Engineer: The target is a bacterial DUF4440 domain-containing protein, with this sequence: MKVKVLSIKPLTEDVAIVLTASGAGKDATIRYEKLQTLMMIRRSDRWTCAAFQNTDMSPRAKSLYNSSQ

The starting design is a nanobody: QVQLVESGGGSVQAGGSLRLSCAASGQTNKVYAYGWFRQAPGKEREGVAALNILLDATYYADSVKGRFTVSLDNAKNTVYLQMNSLKPEDTALYYCAASKKVDVPGVRAEDFDYWGQGTQVTVSA

Computed backbone of the complex, before any changes:
């Protein structure tokens, strides 16, 4: 399984939203199929995941993202 | 890199409907969002509707919610704006826009990289 960070959006100094894509396959043939949204919170200079959502890409999203990689 | 051509504008009486089209060409396989914006005479440009393809999400300005629908025909690389229950306040030059950003969260003009020349919509009382 491979994970790629798509964006990191700071909401405050101590809160960020991270969007990732994940997929299966070997080397350059990774096929991305899922999106993750992570709410990351900093406490005492450590970042932890406070919330997590894992969803399937729509067929349109899969086609677009994998063709542009 | 991405070309956008709007069509379907025109004149209509209040309460009527119009469907705008935006034909996209060029590097469309790198476009993750499309949007519609409008500018009336003497007013600032405002966001109307947007579609984020990766997130499978649509966004609407409050003033058009429930009346306008944005959609995408992937096979034709064409974005539509269906405008129902039109009001004189909807009179404006309507622009299609596209973004290569994966995380466009709404209808902010700053998030869009490519723009069409616009199509006029005029709604008479």
């Amino acid at each position: 399984m491979k994970v790629k960070v798509l964006s990191i959006k700071p909401l405050t100094e101590d809160v960020a939203i991270v969007l990732t894509a994940s997929g299966a396959g070997k080397d350059a043939t990774i096929r991305y199929e899922k999106l993750q949204t992570l709410m990351m919170i900093r406490r005492s200079d450590r970042w932890t995941c406070a919330a997590f959502q894992n969803t399937d890409m729509s067929p349109r999203a899969k086609s677009l993202y994998n063709s542009s990689q | 890199q991405v070309q956008l051509v709007e069509s379907g504008g025109g004149s209509v009486q209040a309460g009527g409907s119009l469907r705008l089209s935006c034909a996209a060409s060029g590097q469309t396989n790198k476009v993750y969002a499309y949007g519609w914006f409008r500018q009336a005479p003497g007013k600032e440009r405002e966001g109307v509707a947007a579609l984020n393809i990766l997130l499978d999400a649509t966004y609407y300005a409050d003033s058009v919610k429930g009346r306008f629908t944005v959609s995408l025909d992937n096979a034709k690389n064409t974005v539509y704006l269906q405008m129902n229950s039109l009001k004189p306040e909807d009179t404006a030059l309507y622009y299609c826009a596209a973004s290569k950003k994966v995380d466009v969260p709404g209808v902010r003009a700053e998030d869009f990289d490519y723009w069409g020349q616009g199509t006029q919509v005029t709604v008479s009382a």

How does it sit on the target?

Analyst: It has no reliably predicted placement. Every structure and verdict on binding here is computed, not measured. Residues are numbered sequentially along each chain, without an antibody numbering scheme.

Engineer: What happens with Leu54Ile in the nanobody's CDR2, plus Asp103Tyr and Pro105Arg in CDR3?

Analyst: None of the original residues has a dependable contact yet. The design ranks lower than the start and is still unsettled on the target, so contacts offer no explanation.

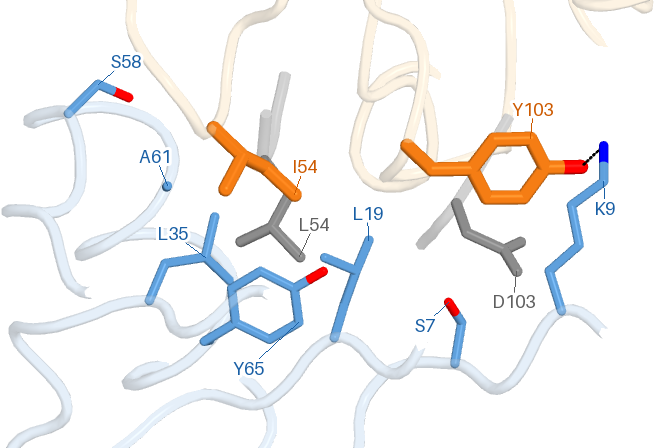
Leu54Ile and Asp103Tyr with target Ser7, Lys9, Leu19 and Leu35, showing old side chains in gray, new ones in orange and target residues in blue. Each close-up shows one of several predicted models, with close polar atoms joined by dashes; the text counts only contacts that most of the models share.

Engineer: And Leu54Glu alone, putting a charge in place of that leucine?

Analyst: It is predicted to weaken binding. No convincing pose emerges, so the cause is unclear, and the start remains the incumbent.

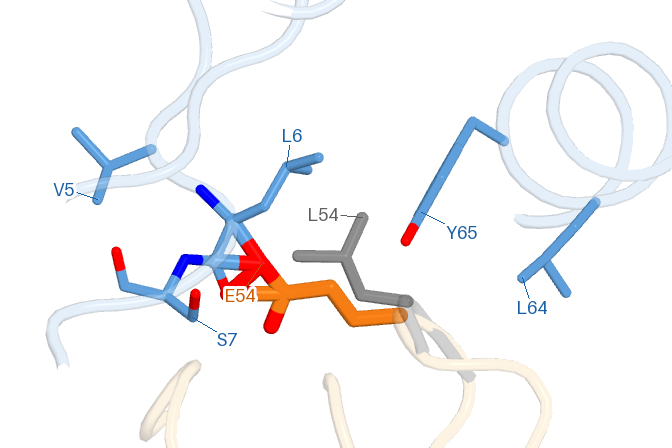
Leu54Glu with target Leu6, Leu64 and Tyr65, the old binder laid onto the new pose.

Engineer: What about Leu51Lys and Leu55Phe in CDR2, together with Asp103Glu?

Analyst: These residues also lack established partners, and the combination underperforms in silico. Its placement stays uncertain, and no single substitution can be blamed.

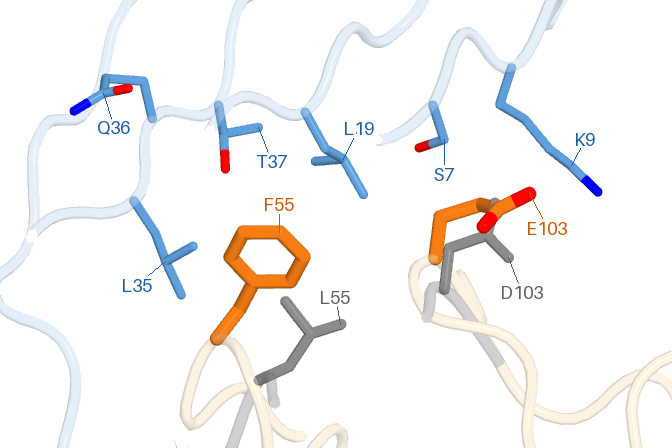
Leu55Phe and Asp103Glu with target Ser7, Lys9, Leu19 and Leu35.

Engineer: How does Leu54Met compare with the start?

Analyst: It ranks higher and becomes the incumbent. There is now a credible pose, with Met54 nestled against the target's strand residues Leu6 and Leu35, loop residue Met57 and helix residue Tyr65. Methionine is nonpolar, unbranched and flexible, so it probably threads into this hydrophobic pocket in a way that branched leucine cannot.

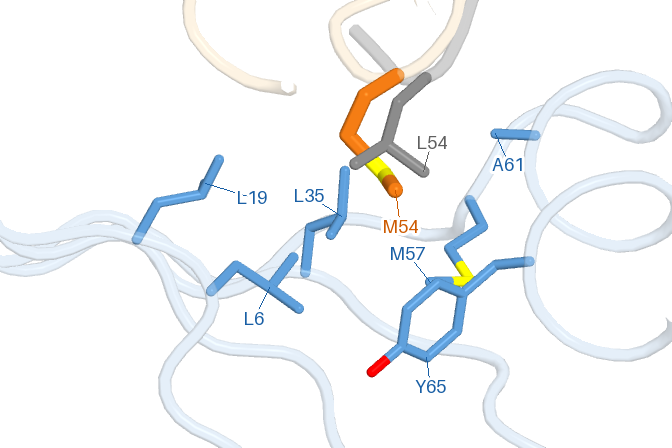
Leu54Met with target Leu6, Leu35, Met57 and Tyr65.

Engineer: In CDR1, Tyr32 rests on target Leu64 and hydrogen-bonds to Ser68. What does Tyr32Trp do?

Analyst: It is predicted to be harmless, ranking about level, and the incumbent stays. Trp32 keeps Leu64 and reaches Tyr65 but gives up the Ser68 bond. The broader ring's packing may roughly offset the lost hydroxyl.

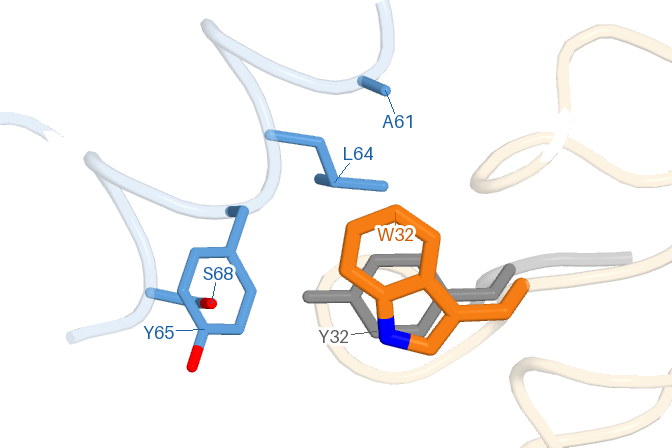
Tyr32Trp with target Leu64, Tyr65 and Ser68.

Engineer: Suppose the methionine among target Leu6, Leu35, Met57 and Tyr65 is replaced, with Met54Trp?

Analyst: That is predicted to be very harmful. The nanobody no longer has a well-defined position. Tryptophan is hydrophobic too, but its rigid double ring is likely too bulky for the pocket.

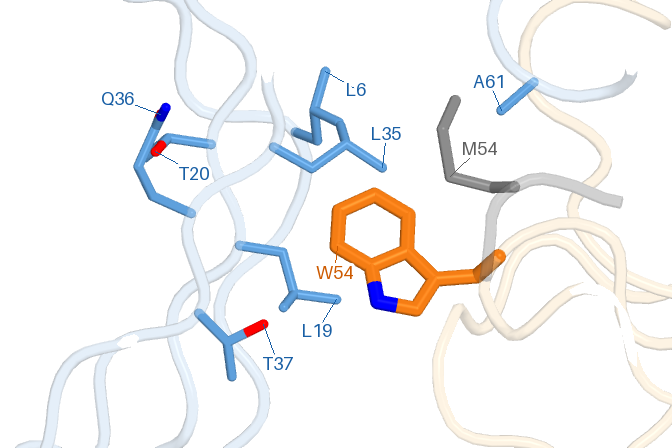
Met54Trp with target Leu6, Leu19 and Leu35.

Engineer: What if Tyr32Trp comes with Pro105Thr and Ala109Arg in CDR3?

Analyst: Beforehand, Tyr32 meets target Leu64 and Ser68, Pro105 only grazes Lys9, and Ala109 has no lasting contact. This design outperforms the incumbent in silico, and all three substitutions carry forward. Trp32 again lies against Leu64 and Tyr65, Thr105 grazes Lys9, and Arg109 finds no regular partner. Since Tyr32Trp alone is neutral, the gain seems to need one or both CDR3 changes, though their contacts don't show why.

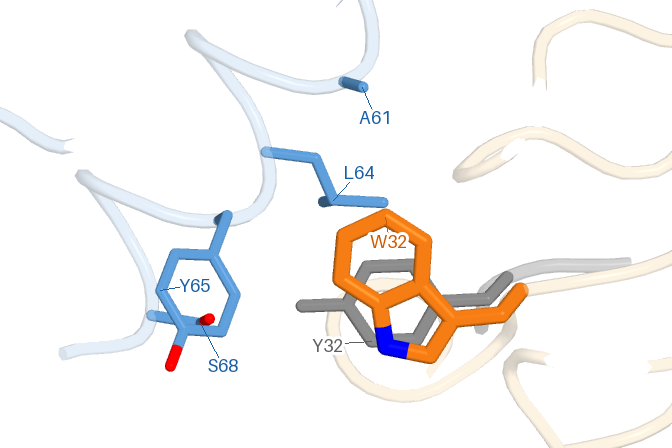
Tyr32Trp with target Leu64, Tyr65 and Ser68.

Engineer: How about Leu55Val, Asp56Gly and Asp103Glu together?

Analyst: In CDR2, Leu55 leans on target Leu19 and Asp56 on Ser58. Asp103 hydrogen-bonds to Ser7, lies against Ser7 and Lys9, and makes a backbone hydrogen bond with Lys9. The design ranks far lower, and its pose becomes unreliable. Shortening the CDR2 side chains may remove support, while the longer glutamate may misplace its carboxylate, but these effects can't be separated.

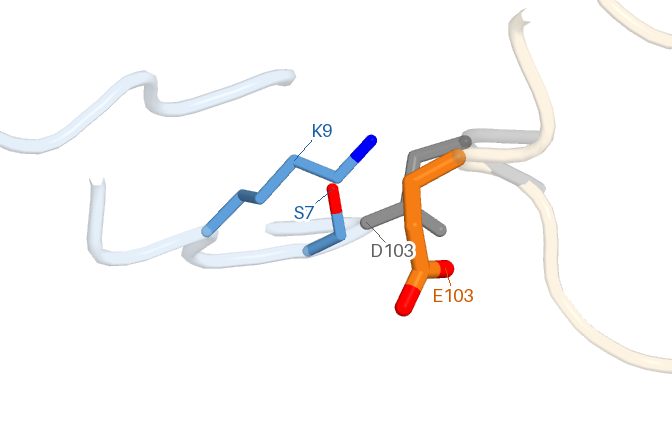
Asp103Glu with target Ser7 and Lys9, the variant laid onto the earlier design's pose.

Engineer: And Met54Ser, a small residue at the pocket formed by target Leu6, Leu35, Met57 and Tyr65?

Analyst: It is predicted to weaken binding greatly, and no trustworthy pose remains. Short, polar serine probably leaves the pocket empty. Taken with leucine, glutamate and tryptophan, this suggests that the site needs reach, a slim shape and nonpolar character together.

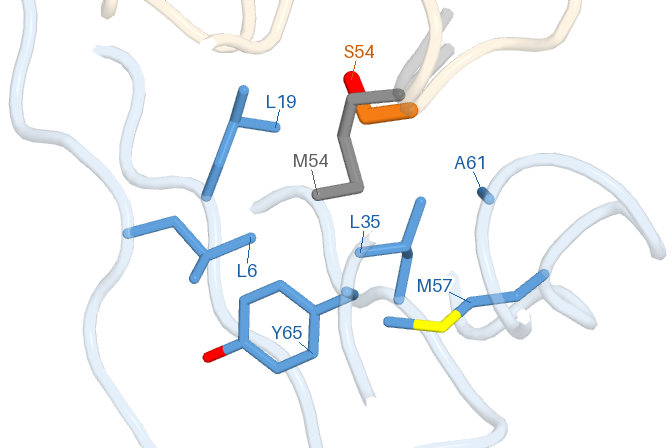
Met54Ser with target Leu6, Leu35, Met57 and Tyr65.

Engineer: The nanobody's Thr105 just brushes target Lys9. What comes of Thr105Lys?

Analyst: The design ranks lower, so threonine stays. Lys105 makes no persistent contact with the target. One plausible reason is that its positive charge is repelled by Lys9.

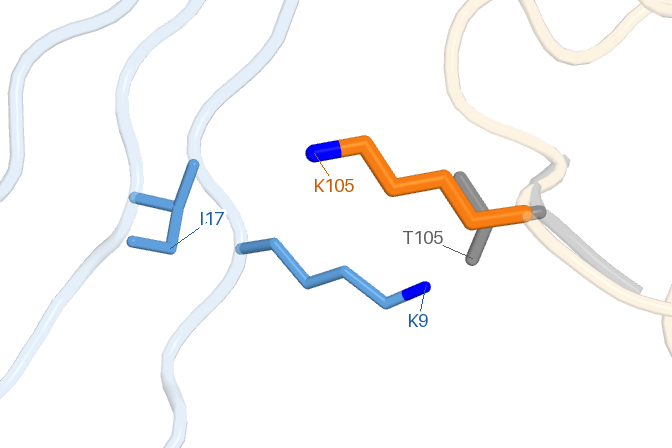
Thr105Lys with target Lys9 and Ile17.

Engineer: Val102 in CDR3 sits against target Leu6. How does Val102Leu fare?

Analyst: It underperforms in silico by a wide margin. Leu102 still meets Leu6, so the contacts don't explain the drop. Perhaps valine's compact, beta-branched shape helps hold the loop in position beside Asp103.

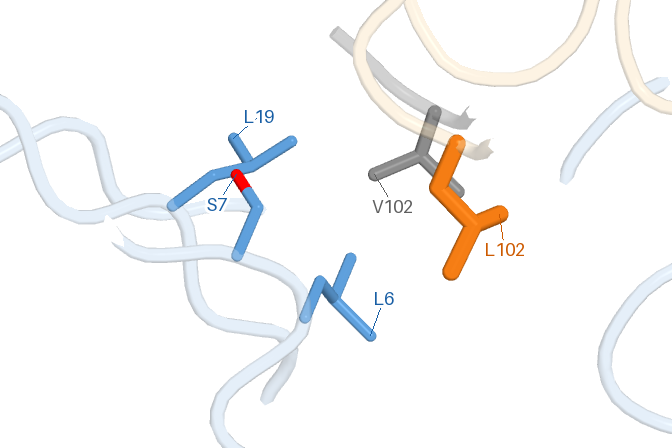
Val102Leu with target Leu6, Ser7 and Leu19.

Engineer: What about Leu55His, where the leucine rests on target Leu19?

Analyst: It is predicted to be harmful. His55 keeps Leu19, but its neighbors lose contacts: the nanobody's Ile53 comes off target Leu64, and Met54 off Met57 and Tyr65. The flat, more polar ring may shift CDR2 and unseat the methionine.

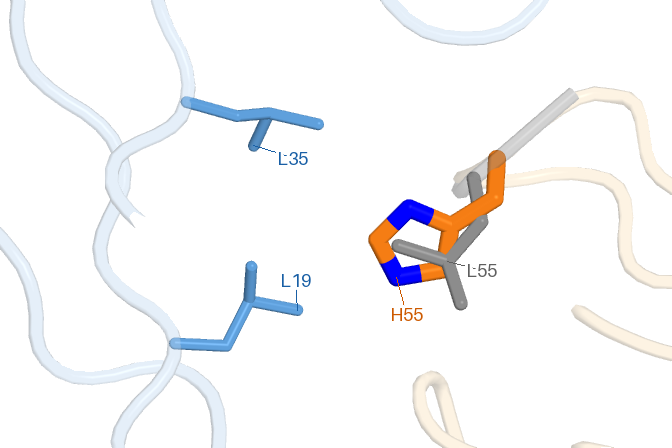
Leu55His with target Leu19 and Leu35.

Engineer: Take Asn29His in CDR1 with Ile53Leu and Asp56Tyr in CDR2. What happens?

Analyst: Asn29 skims target Leu64 and Ser68, Ile53 presses against Arg60 and Leu64 on the helix, and Asp56 lies by Ser58. The design falls far below the incumbent in rank and cannot be placed with confidence. Altered branching at 53 or a bulky ring at 56 could disturb CDR2, but neither is tested alone.

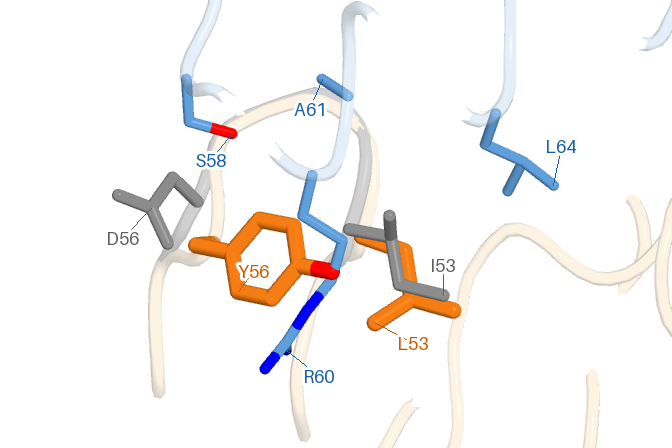
Ile53Leu and Asp56Tyr with target Ser58, Arg60 and Leu64, the variant laid onto the earlier design's pose.

Engineer: Val31 in CDR1 has only glancing contact with target Leu64. What does Val31Tyr do?

Analyst: It is predicted to be helpful, and this design takes over as the incumbent. Tyr31 hardly meets Leu64 either, so direct contact doesn't account for the gain. It might influence the shape of CDR1.

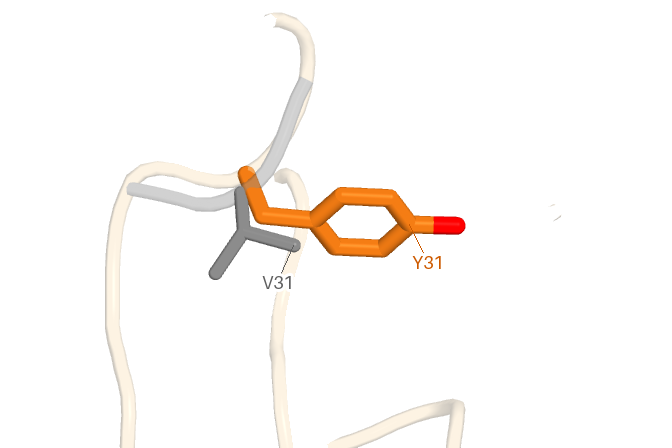
Val31Tyr, with no target residue close enough to be drawn.

Engineer: And Asp103Ser, at the residue that hydrogen-bonds to target Ser7 and Lys9?

Analyst: That is predicted to weaken binding sharply. Ser103 loses those bonds and only brushes both residues. The nanobody's Val102 picks up target Leu19, but Met54 loses Met57. Aspartate's carboxylate probably anchors CDR3 to this strand, accepting a hydrogen bond from Ser7 while sitting near positive Lys9. Serine is shorter and has no charge.

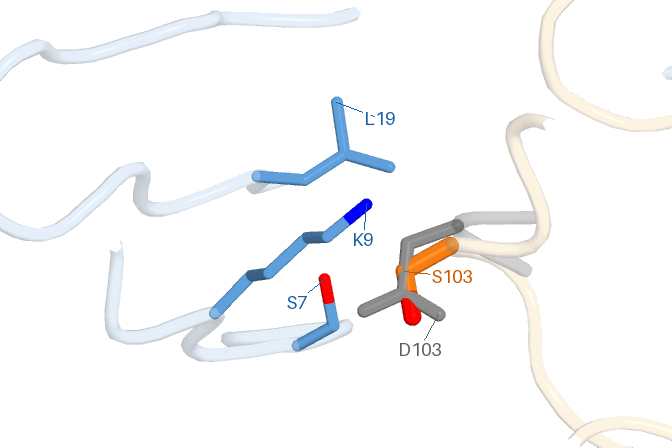
Asp103Ser with target Ser7, Lys9 and Leu19.

Engineer: What about Asn29Val, Leu51Glu and Asp113Ala, one in each CDR?

Analyst: Asn29 lightly touches target Leu64 and Ser68, Leu51 grazes Arg60, and Asp113 has no consistent partner. The set is predicted to strengthen binding and becomes the incumbent. Glu51 forms a salt bridge with Arg60, Val29 brushes Gln69, and Ala113 makes no stable contact. The nanobody's Lys30 also now lies against target Leu64 and hydrogen-bonds to the backbone of Leu64 and Tyr65. Both the charge pairing and the newly engaged lysine could contribute, but no single substitution can take the credit.

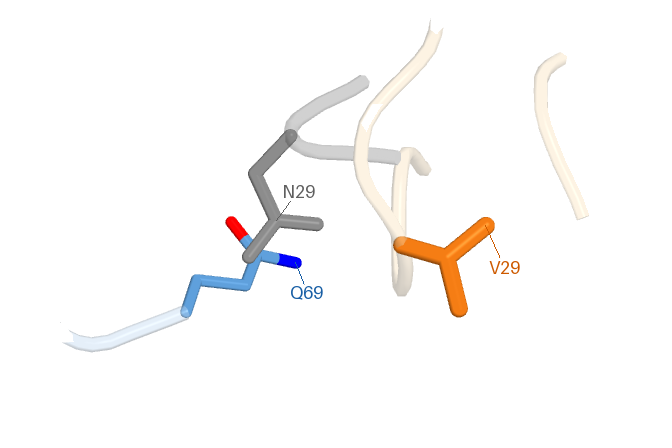
Asn29Val with target Gln69, the old binder laid onto the new pose.

Engineer: How do Lys30Arg, Trp32Phe and Met54Leu fare together?

Analyst: Lys30 rests on target Leu64 and bonds to the backbone of Leu64, Tyr65 and Ser67. Trp32 covers Leu64 and Tyr65, and Met54 fills its pocket. The design ranks much lower. Phe32 keeps both partners, but Arg30 loses its hold on the target, and Leu54 retains Leu35 and Tyr65 while losing Leu6 and Met57. Arginine's broad tip may not fit where lysine's amine does, and leucine seems to fill the pocket less fully, though the blame can't be apportioned.

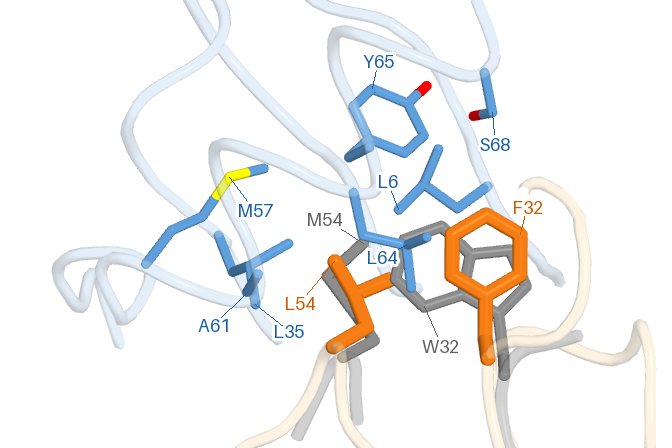
Met54Leu and Trp32Phe with target Leu6, Leu35, Met57, Leu64 and Tyr65.

Engineer: Which design is best overall?

Analyst: The one carrying Asn29Val, Val31Tyr, Tyr32Trp, Leu51Glu, Leu54Met, Pro105Thr, Ala109Arg and Asp113Ala. It ranks far higher than the start and has a confidently predicted interface. Its sequence is: QVQLVESGGGSVQAGGSLRLSCAASGQTVKYWAYGWFRQAPGKEREGVAAENIMLDATYYADSVKGRFTVSLDNAKNTVYLQMNSLKPEDTALYYCAASKKVDVTGVRREDFAYWGQGTQVTVSA

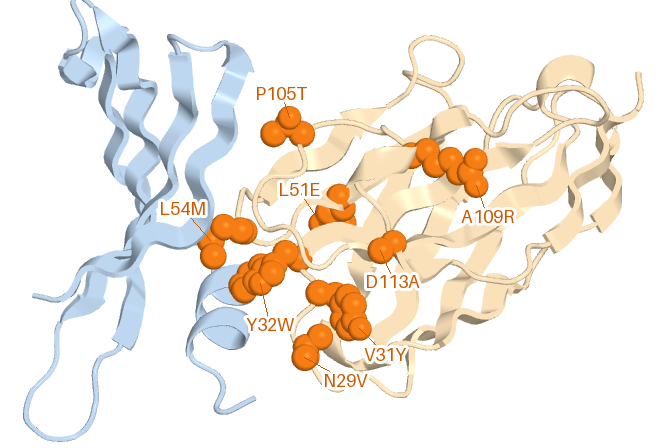
The final complex, with the target in pale blue, the binder in pale orange and side chains that differ from the start as orange spheres.

Engineer: So what does this target want from a binder?

Analyst: The predictions favor a slim, flexible, nonpolar side chain in the pocket of target Leu6, Leu35, Met57 and Tyr65, which Met54 supplies. Around it, they favor keeping Ile53 against Arg60 and Leu64, Leu55 on Leu19 and Asp56 beside Ser58, though 53 and 56 are only changed in combinations.

Along the target strand, they favor compact Val102 on Leu6 and the short acid Asp103 at Ser7 and Lys9. Small, polar Thr105 also hydrogen-bonds to Lys9 in the final model.

At the target helix, the favored design has an aromatic ring at 32 over Leu64 and Tyr65, an acid at 51 facing Arg60, and Lys30 reaching the backbone where the helix ends. Framework Leu72 adds packing and a backbone hydrogen bond at Arg60, and the nanobody's Gln27 makes a backbone hydrogen bond with target Gln69. Tyrosine is preferred to valine at 31, for reasons the contacts leave open.

In the binder, the predictions argue against bulky, small polar, branched or acidic replacements at 54, histidine at 55, leucine at 102, serine at 103, and lysine at 105 next to the target's Lys9.